The target is SixA, a phosphohistidine phosphatase from Bacteroidota; the sequence here may cover just one domain. Its binding site comprises a strand near the C-terminus, the tail beyond it, a neighboring helix and a lysine-bearing loop.

Target sequence: MKTLYIVRHAKSSWDYPELSDHERPLLEKGKKRTKLVAGYLQENNIRIDRIISSHAVRAFETTKIIAAEINYPEDEIRISEDIYYGDADSLFYHLFKLPEKIQSVMLVGHNPTFTYFANSFLKKEIEWLPTSGIVCIEFKTDKWEKLHNAKKTVKFVITPKMMHNN

Starting 70-residue minibinder: SREERIRRWLEREAEKEFRDAPGTYEILKIEYIDAEDLMYRVTVQFRDANEPDEDPEIWFLFLEVDESKL

Here is the predicted structure of the unmutated complex.
């Protein structure tokens, strides 16, 4: 059994035009929402064997908040620029290279790629994976390189939304 | 009442999320999870019409309510 957590980074700021895109910081609202979402993971005793984050500040900061809530060591978080720049094939490539002993992995990254990637597994498609959203997929296989042929089950979906932000 | 208007809004947001989905949904639970931002967690079970014998998907809608818009 292999488990995949697909996470879009938290809500980030556009108030710093002098910063490059990958340097944009999180909003305080985004941090709080991420703590609430990660609290659900902690409440359900969810353990994650590997976390791989985009190098973008907003993704890595989101990842640090989640890691803290679920007691994942910050210094074990893996950073990948391919998650920032790549497409869905790049994401599959990260999964296929995982050691067999890794049973669960979290990827933290960006739209539109993460919406497309999540929709490849969902029966009910989402229009747009929201910030701090999580999709959890379970695959009936013992090997990461066999994901394409494995029976897959959507275990849960978390979609944070605001009344005044569609 | 205020609580009833909030509940109706939460139920409507769940309906919007699932009304065009190929299956059925059921709201399992509505939880008040944060007083500062008036945040609720709505737990929804979704069953795909094409795979009725499979385990359902569980959706958690974390919804922040703005009272000025109720």
């Amino acid at each position: 059994m292999k488990t995949l957590y697909i996470v879009r980074h938290a809500k980030s700021s556009w108030d710093y035009p002098e910063l490059s895109d990958h340097e944009r910081p999180l909003l305080e609202k985004g941090k709080k929402r991420t703590k609430l979402v990660a609290g659900y993971l902690q409440e359900n005793n969810i353990r994650i064997d590997r976390i791989i984050s985009s190098h973008a500040v907003r993704a890595f900061e989101t990842t640090k908040i989640i890691a803290a809530e679920i007691n994942y060591p910050e210094d074990e978080i893996r950073i990948s620029e391919d998650i920032y720049y790549g497409d869905a094939d790049s994401l599959f490539y990260h999964l296929f290279k995982l050691p067999e002993k890794i049973q669960s992995v979290m990827l933290v990254g960006h739209n539109p790629t993460f919406t497309y990637f999540a929709n490849s597994f969902l029966k009910k498609e989402i229009e747009w994976l929201p910030t701090s959203g999580i999709v959890c997929i379970e695959f009936k296989t013992d090997k990461w390189e066999k994901l394409h042929n494995a029976k897959k089950t959507v275990k849960f979906v978390i979609t944070p939304k605001m009344m005044h932000n569609n | 009442s205020r609580e009833e208007r909030i509940r109706r809004w939460l139920e409507r947001e769940a309906e919007k999320e699932f009304r065009d989905a190929p299956g059925t949904y059921e709201i399992l639970k509505i939880e008040y999870i944060d007083a500062e931002d008036l945040m609720y967690r709505v737990t929804v079970q979704f069953r795909d019409a094409n795979e009725p014998d499979e385990d359902p998907e569980i959706w958690f809608l974390f919804l922040e309510v703005d009272e000025s818009k109720l």

The binder's third strand pairs with the target strand through backbone hydrogen bonds. Each mutant edits the best design so far and is compared with it. All structures and outcomes are computed, and none has been confirmed by experiment.

## Mutant 1

Q: What follows from Asp48→Trp in the binder's second strand and Phe62→Ile in its third?

A: Predicted affinity falls, so neither edit is kept. Ile62 preserves the strand pairing but loses the phenyl ring's contacts with target Leu36, Val37 and Ile158. Trp48 still touches target Lys123 and adds Lys124. Poorer hydrophobic packing at 62 is a plausible cause, though the edits are not tested separately.

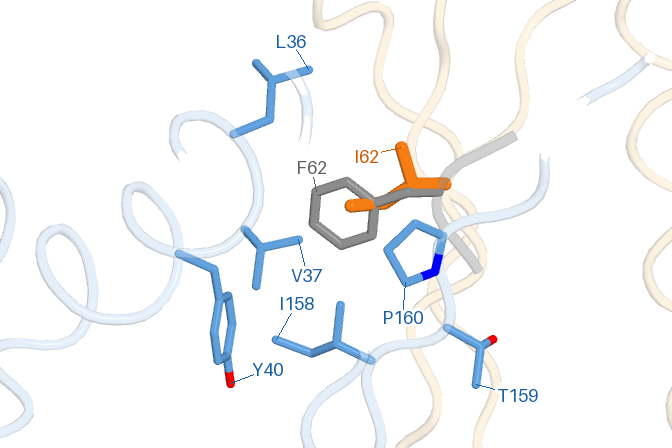
Phe62→Ile near target Leu36, Val37 and Ile158, with the old side chain gray, the new one orange and target residues blue. Only one of the repeated predictions is pictured each time, with dashes for its possible hydrogen bonds; the discussion ignores those that don't recur across predictions.

## Mutant 2

Q: How does the binder fare with Glu17→Arg in its first helix and Glu54→Asp in a loop?

A: It is expected to be a far weaker binder, and both edits are dropped. Originally, Glu17 forms salt bridges with target Lys124 and Lys161, and Glu54 with target Lys151. Arginine might be repelled by the lysines, but this mutant cannot be placed reliably on the target, so its contacts are unknown.

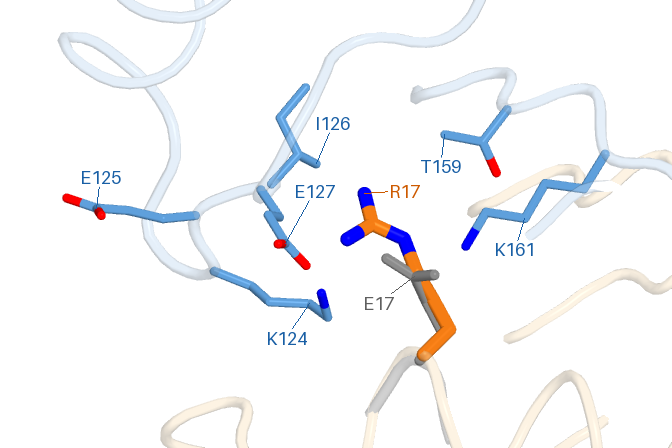
Glu17→Arg, laid onto the earlier design's pose, near target Lys124 and Lys161.

## Mutant 3

Q: What does Phe18→Lys do in the binder's first helix?

A: Predicted affinity decreases, and Phe18 stays. Its ring rests against target Lys124, whereas Lys18 finds no lasting partner. Binder Glu17, Ala21 and Phe46 also stop packing against that lysine, although Arg19 starts to. The ring probably helps organize a cluster around the lysine's hydrocarbon stem.

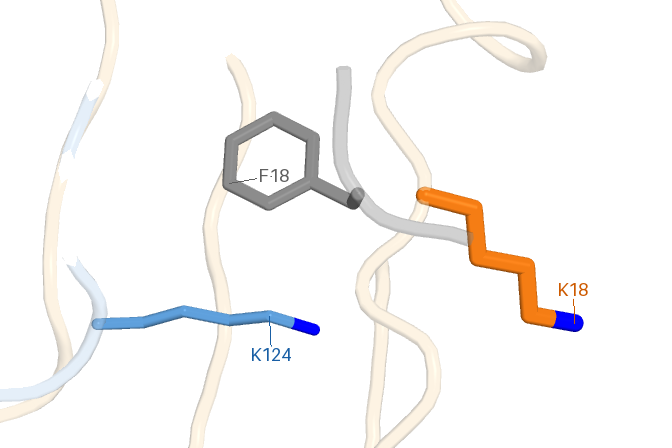
Phe18→Lys beside target Lys124.

## Mutant 4

Q: What comes of Asp48→Ser in the second strand?

A: Predicted affinity rises, making this the best design so far. Serine is small, polar and uncharged, and it touches target Lys123 just as aspartate does. Elsewhere, binder Glu17 loses its salt bridge to target Lys161. The contacts do not explain the gain.

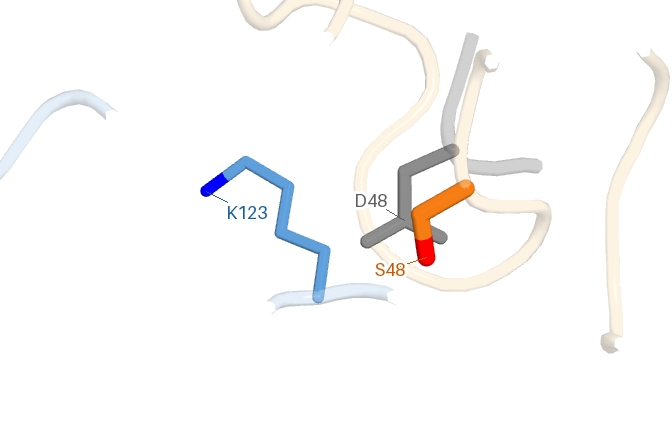
Asp48→Ser beside target Lys123.

## Mutant 5

Q: How does Glu17→Gln in the first helix compare?

A: The mutant is expected to bind more weakly and is set aside. Glu17 meets target Lys124 through packing, a salt bridge and a hydrogen bond from its own backbone, while Gln17 only grazes it. Since the two side chains are similar in size, the missing negative charge is the likely reason.

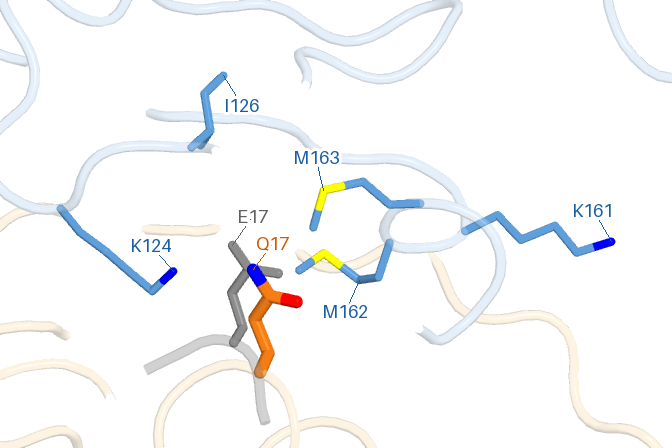
Glu17→Gln near target Lys124, Ile126 and Lys161.

## Mutant 6

Q: What happens with Ile58→Val and Phe62→Asn, both in the third strand?

A: Predicted affinity decreases, and the pair is discarded. Both positions retain their backbone hydrogen bonds, but small, polar Asn62 gives up the ring's packing against target Val37, Ile158 and Pro160. As in mutant 1, this suggests that position 62 contributes more than strand pairing, though Val58 may share responsibility.

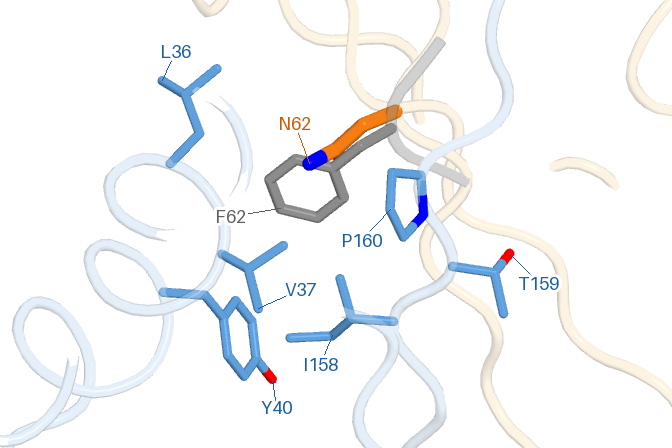
Phe62→Asn near target Val37, Ile158 and Pro160.

## Mutant 7

Q: What about Phe18→Ala in the first helix with Phe46→Tyr in the second strand?

A: A weaker binder is predicted, so both phenylalanines remain. Ala18 scarcely reaches target Lys124, and Tyr46 keeps that contact but loses target Lys123. Binder Glu17 again stops packing against target Lys124. The resemblance to mutant 3 points toward the missing ring at 18, without clearing the tyrosine.

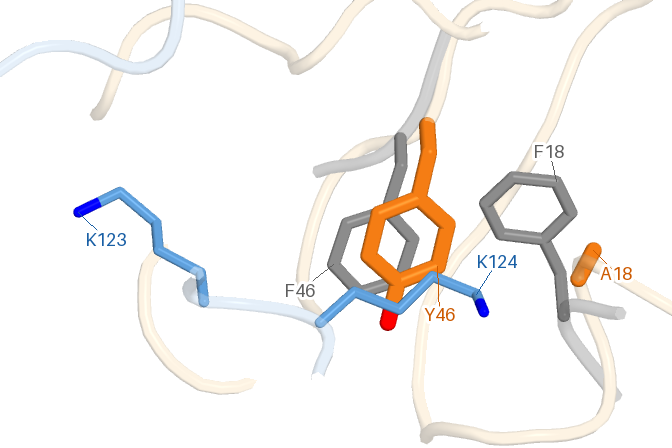
Phe46→Tyr and Phe18→Ala beside target Lys123 and Lys124.

## Mutant 8

Q: Where do Asp55→Val in a loop and Phe60→His in the third strand lead?

A: Predicted affinity increases, and both edits join Ser48 in the best design so far. Asp55 only brushes target Lys123, whereas Val55 hydrogen-bonds to it through the binder backbone and packs against target Thr153. His60 loses contact with target Phe156 but stays against Tyr40 and Ile158, and its polar ring adds a hydrogen bond to that tyrosine. Either edit, or both, could account for the gain.

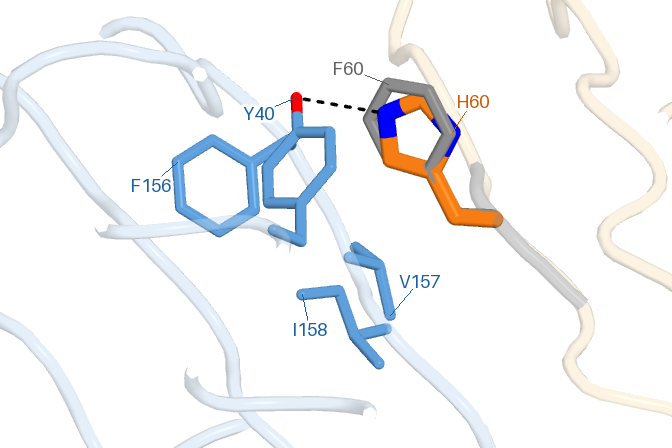
Phe60→His near target Tyr40, Phe156 and Ile158.

## Mutant 9

Q: What is the effect of Trp9→Phe in the first helix and Ile33→Leu in the first strand?

A: Predicted affinity is about the same, and neither edit is adopted. The smaller ring at 9 loses its hold on target Met163, and position 33 loses a faint contact with target Leu36. Both contacts appear dispensable.

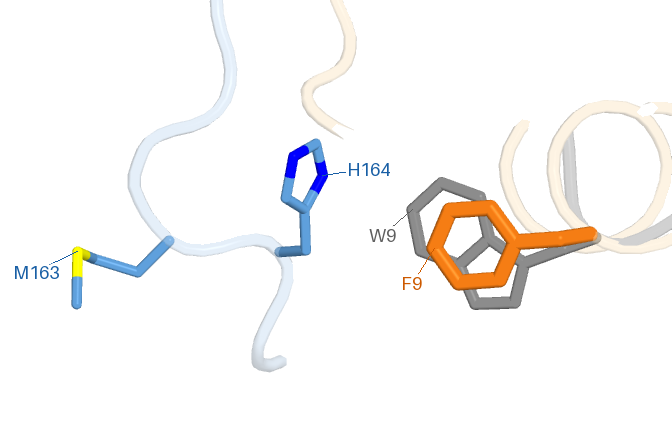
Trp9→Phe near target Met163 and His164.

## Mutant 10

Q: How do Glu17→Asn in the first helix and Asp66→Met in the C-terminal loop play out?

A: Predicted affinity falls sharply, and both are rejected. In the best design so far, Glu17 forms salt bridges with both target Lys124 and Lys161. Shorter, neutral Asn17 retains only its backbone hydrogen bond to the former. Met66 touches target Met163 as aspartate does, while binder Glu64 loses a salt bridge to target Lys29. The lost charge at 17 probably explains at least part of the drop.

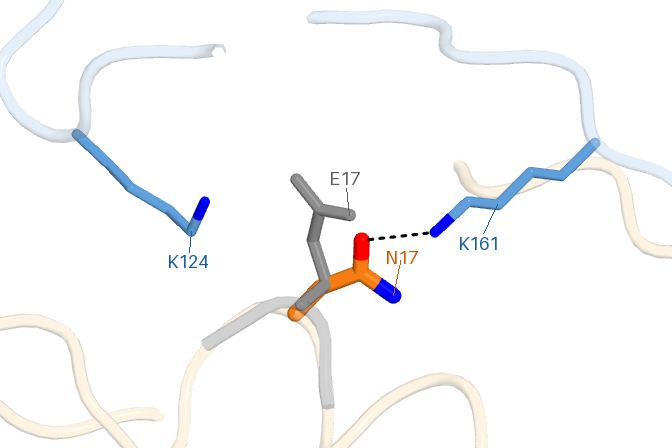
Glu17→Asn near target Lys124 and Lys161.

## Mutant 11

Q: What results from Phe46→Tyr in the second strand with Ile58→Glu in the third?

A: This is expected to be a weaker binder and is not carried forward. Tyr46 maintains contact with target Lys123 and Lys124, and Glu58 keeps the backbone pairing with target Val157. Binder Phe62, however, slips off target Leu36. The edited residues' contacts offer no clear cause, though glutamate generally favors strands less than isoleucine does.

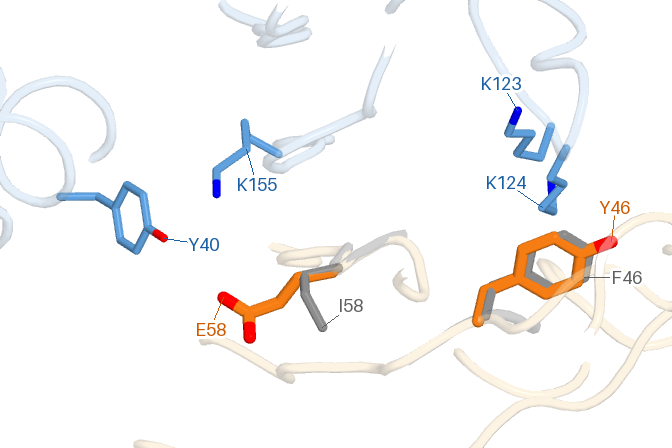
Ile58→Glu and Phe46→Tyr with target Tyr40, Lys123, Lys124 and Lys155.

## Mutant 12

Q: What if Phe46→Tyr is paired with Leu63→Val in the third strand?

A: Predicted affinity holds roughly steady, and the best design so far is unchanged. Position 46 still lies against target Lys123 and Lys124, and position 63 against target Lys161. The added hydroxyl seems tolerable, which casts suspicion on its partner edits in mutants 7 and 11.

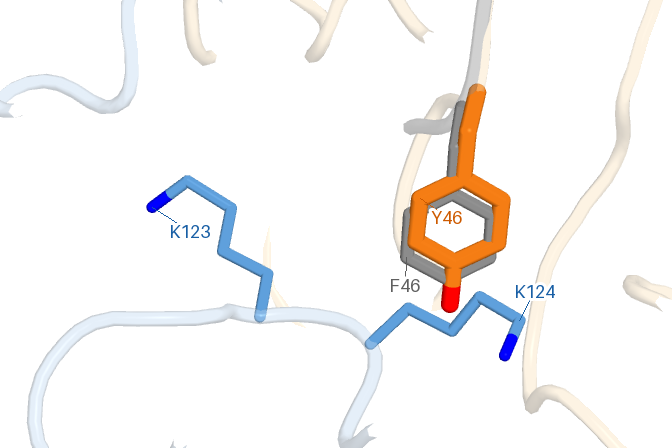
Phe46→Tyr beside target Lys123 and Lys124.

## Mutant 13

Q: How does the design respond to Glu17→Ile in the first helix?

A: Predicted affinity decreases, so glutamate stays. Ile17 keeps the backbone hydrogen bond to target Lys124 but loses the packing there and the salt bridges to both lysines. A hydrophobic side chain apparently cannot stand in for the acid.

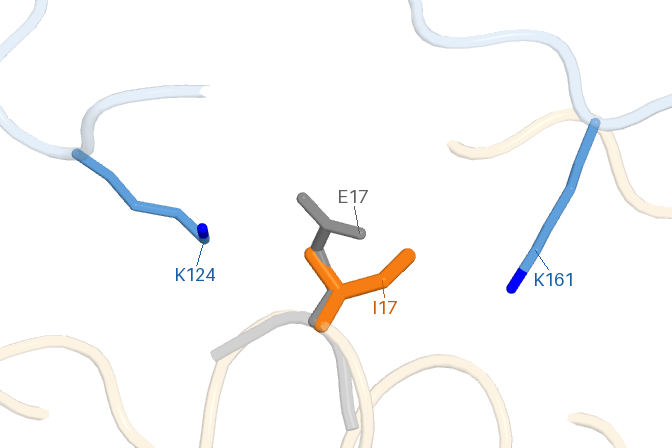
Glu17→Ile near target Lys124 and Lys161.

## Mutant 14

Q: What do Phe18→Ile in the first helix and Glu64→Asp in the third strand do together?

A: A much weaker binder is predicted, and the mutant is dropped. Ile18 still touches target Lys124, but binder Glu17 loses its packing and salt bridge there. Asp64 keeps the salt bridge to target Arg33, loses the one to Lys29, and gains hydrogen bonds to target His164 and the Met163 backbone. A disturbed cluster around position 18 would fit the earlier mutants, but neither edit is isolated.

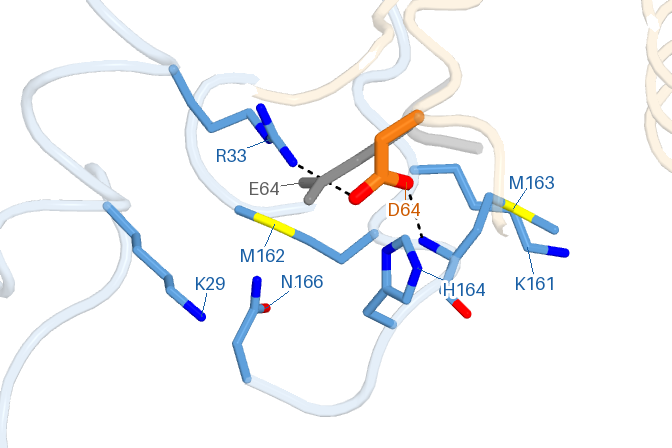
Glu64→Asp near target Lys29, Arg33, Met163 and His164.

## Mutant 15

Q: What follows from Lys69→Asn near the binder's C-terminus?

A: There is little change in predicted affinity, and Lys69 is retained. It leans on target Met163, while the shorter asparagine makes no consistent contact. As in mutant 9, one contact with that methionine seems to count for little.

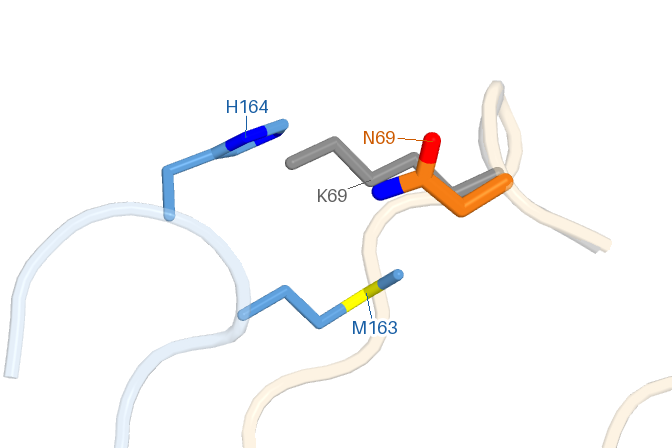
Lys69→Asn near target Met163 and His164.

## Mutant 16

Q: What happens with Met39→Val in the second strand and Glu64→Asp in the third?

A: Predicted affinity rises, and both edits are kept. Val39 preserves the hydrophobic contact with target Leu36 and adds Met162. Asp64 trades salt bridges with target Lys29 and Arg33 for the target's tail, packing against Met162 and hydrogen-bonding to the Met163 and His164 backbones and the His164 side chain. A closer fit to the tail may explain the gain, but Asp64 also appears in mutant 14, so it cannot take the credit alone.

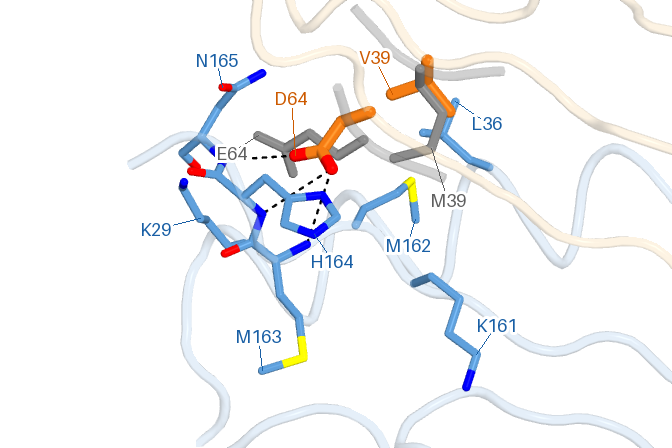
Glu64→Asp and Met39→Val near target Leu36, Met162, Met163 and His164.

## The resulting design

Mutant 16 is the overall best, carrying Met39→Val, Asp48→Ser, Asp55→Val, Phe60→His and Glu64→Asp. Its interface is modelled with confidence, and its predicted affinity is far above the starting design's.

Final sequence: SREERIRRWLEREAEKEFRDAPGTYEILKIEYIDAEDLVYRVTVQFRSANEPDEVPEIWHLFLDVDESKL

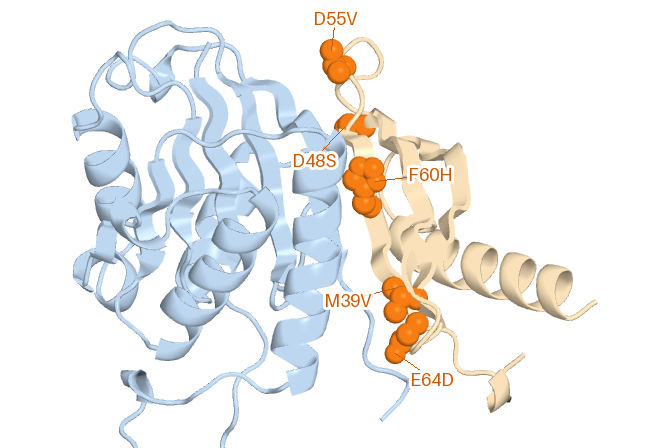
The whole final complex, with the target pale blue, the binder pale orange and side chains that differ from the start as orange spheres.

## What this target wants

The predictions favor a binder strand whose backbone, at positions 58, 60 and 62, pairs with target Val157, Thr159 and Lys161. Along it, they favor a large aromatic at 62 to cover target Leu36, Val37 and Ile158. Histidine suits position 60 beside target Tyr40, and isoleucine is the safest choice at 58. All three preferences come from paired edits. Binder Trp59 also packs broadly against the target, but is never varied.

Around target Lys124 and Lys161, the predictions favor glutamate at binder position 17 and phenylalanine at 18, the two best-supported preferences. Either phenylalanine or tyrosine seems acceptable at 46. Serine is favored at 48, valine at 55 together with His60, and valine at 39 together with Asp64 against the target's tail.

The predictions argue against neutral or positive side chains at 17, against losing the rings at 18 and 62, and probably against glutamate at 58. Binder positions 9, 33, 63 and 69 appear more forgiving, at least for the substitutions tried.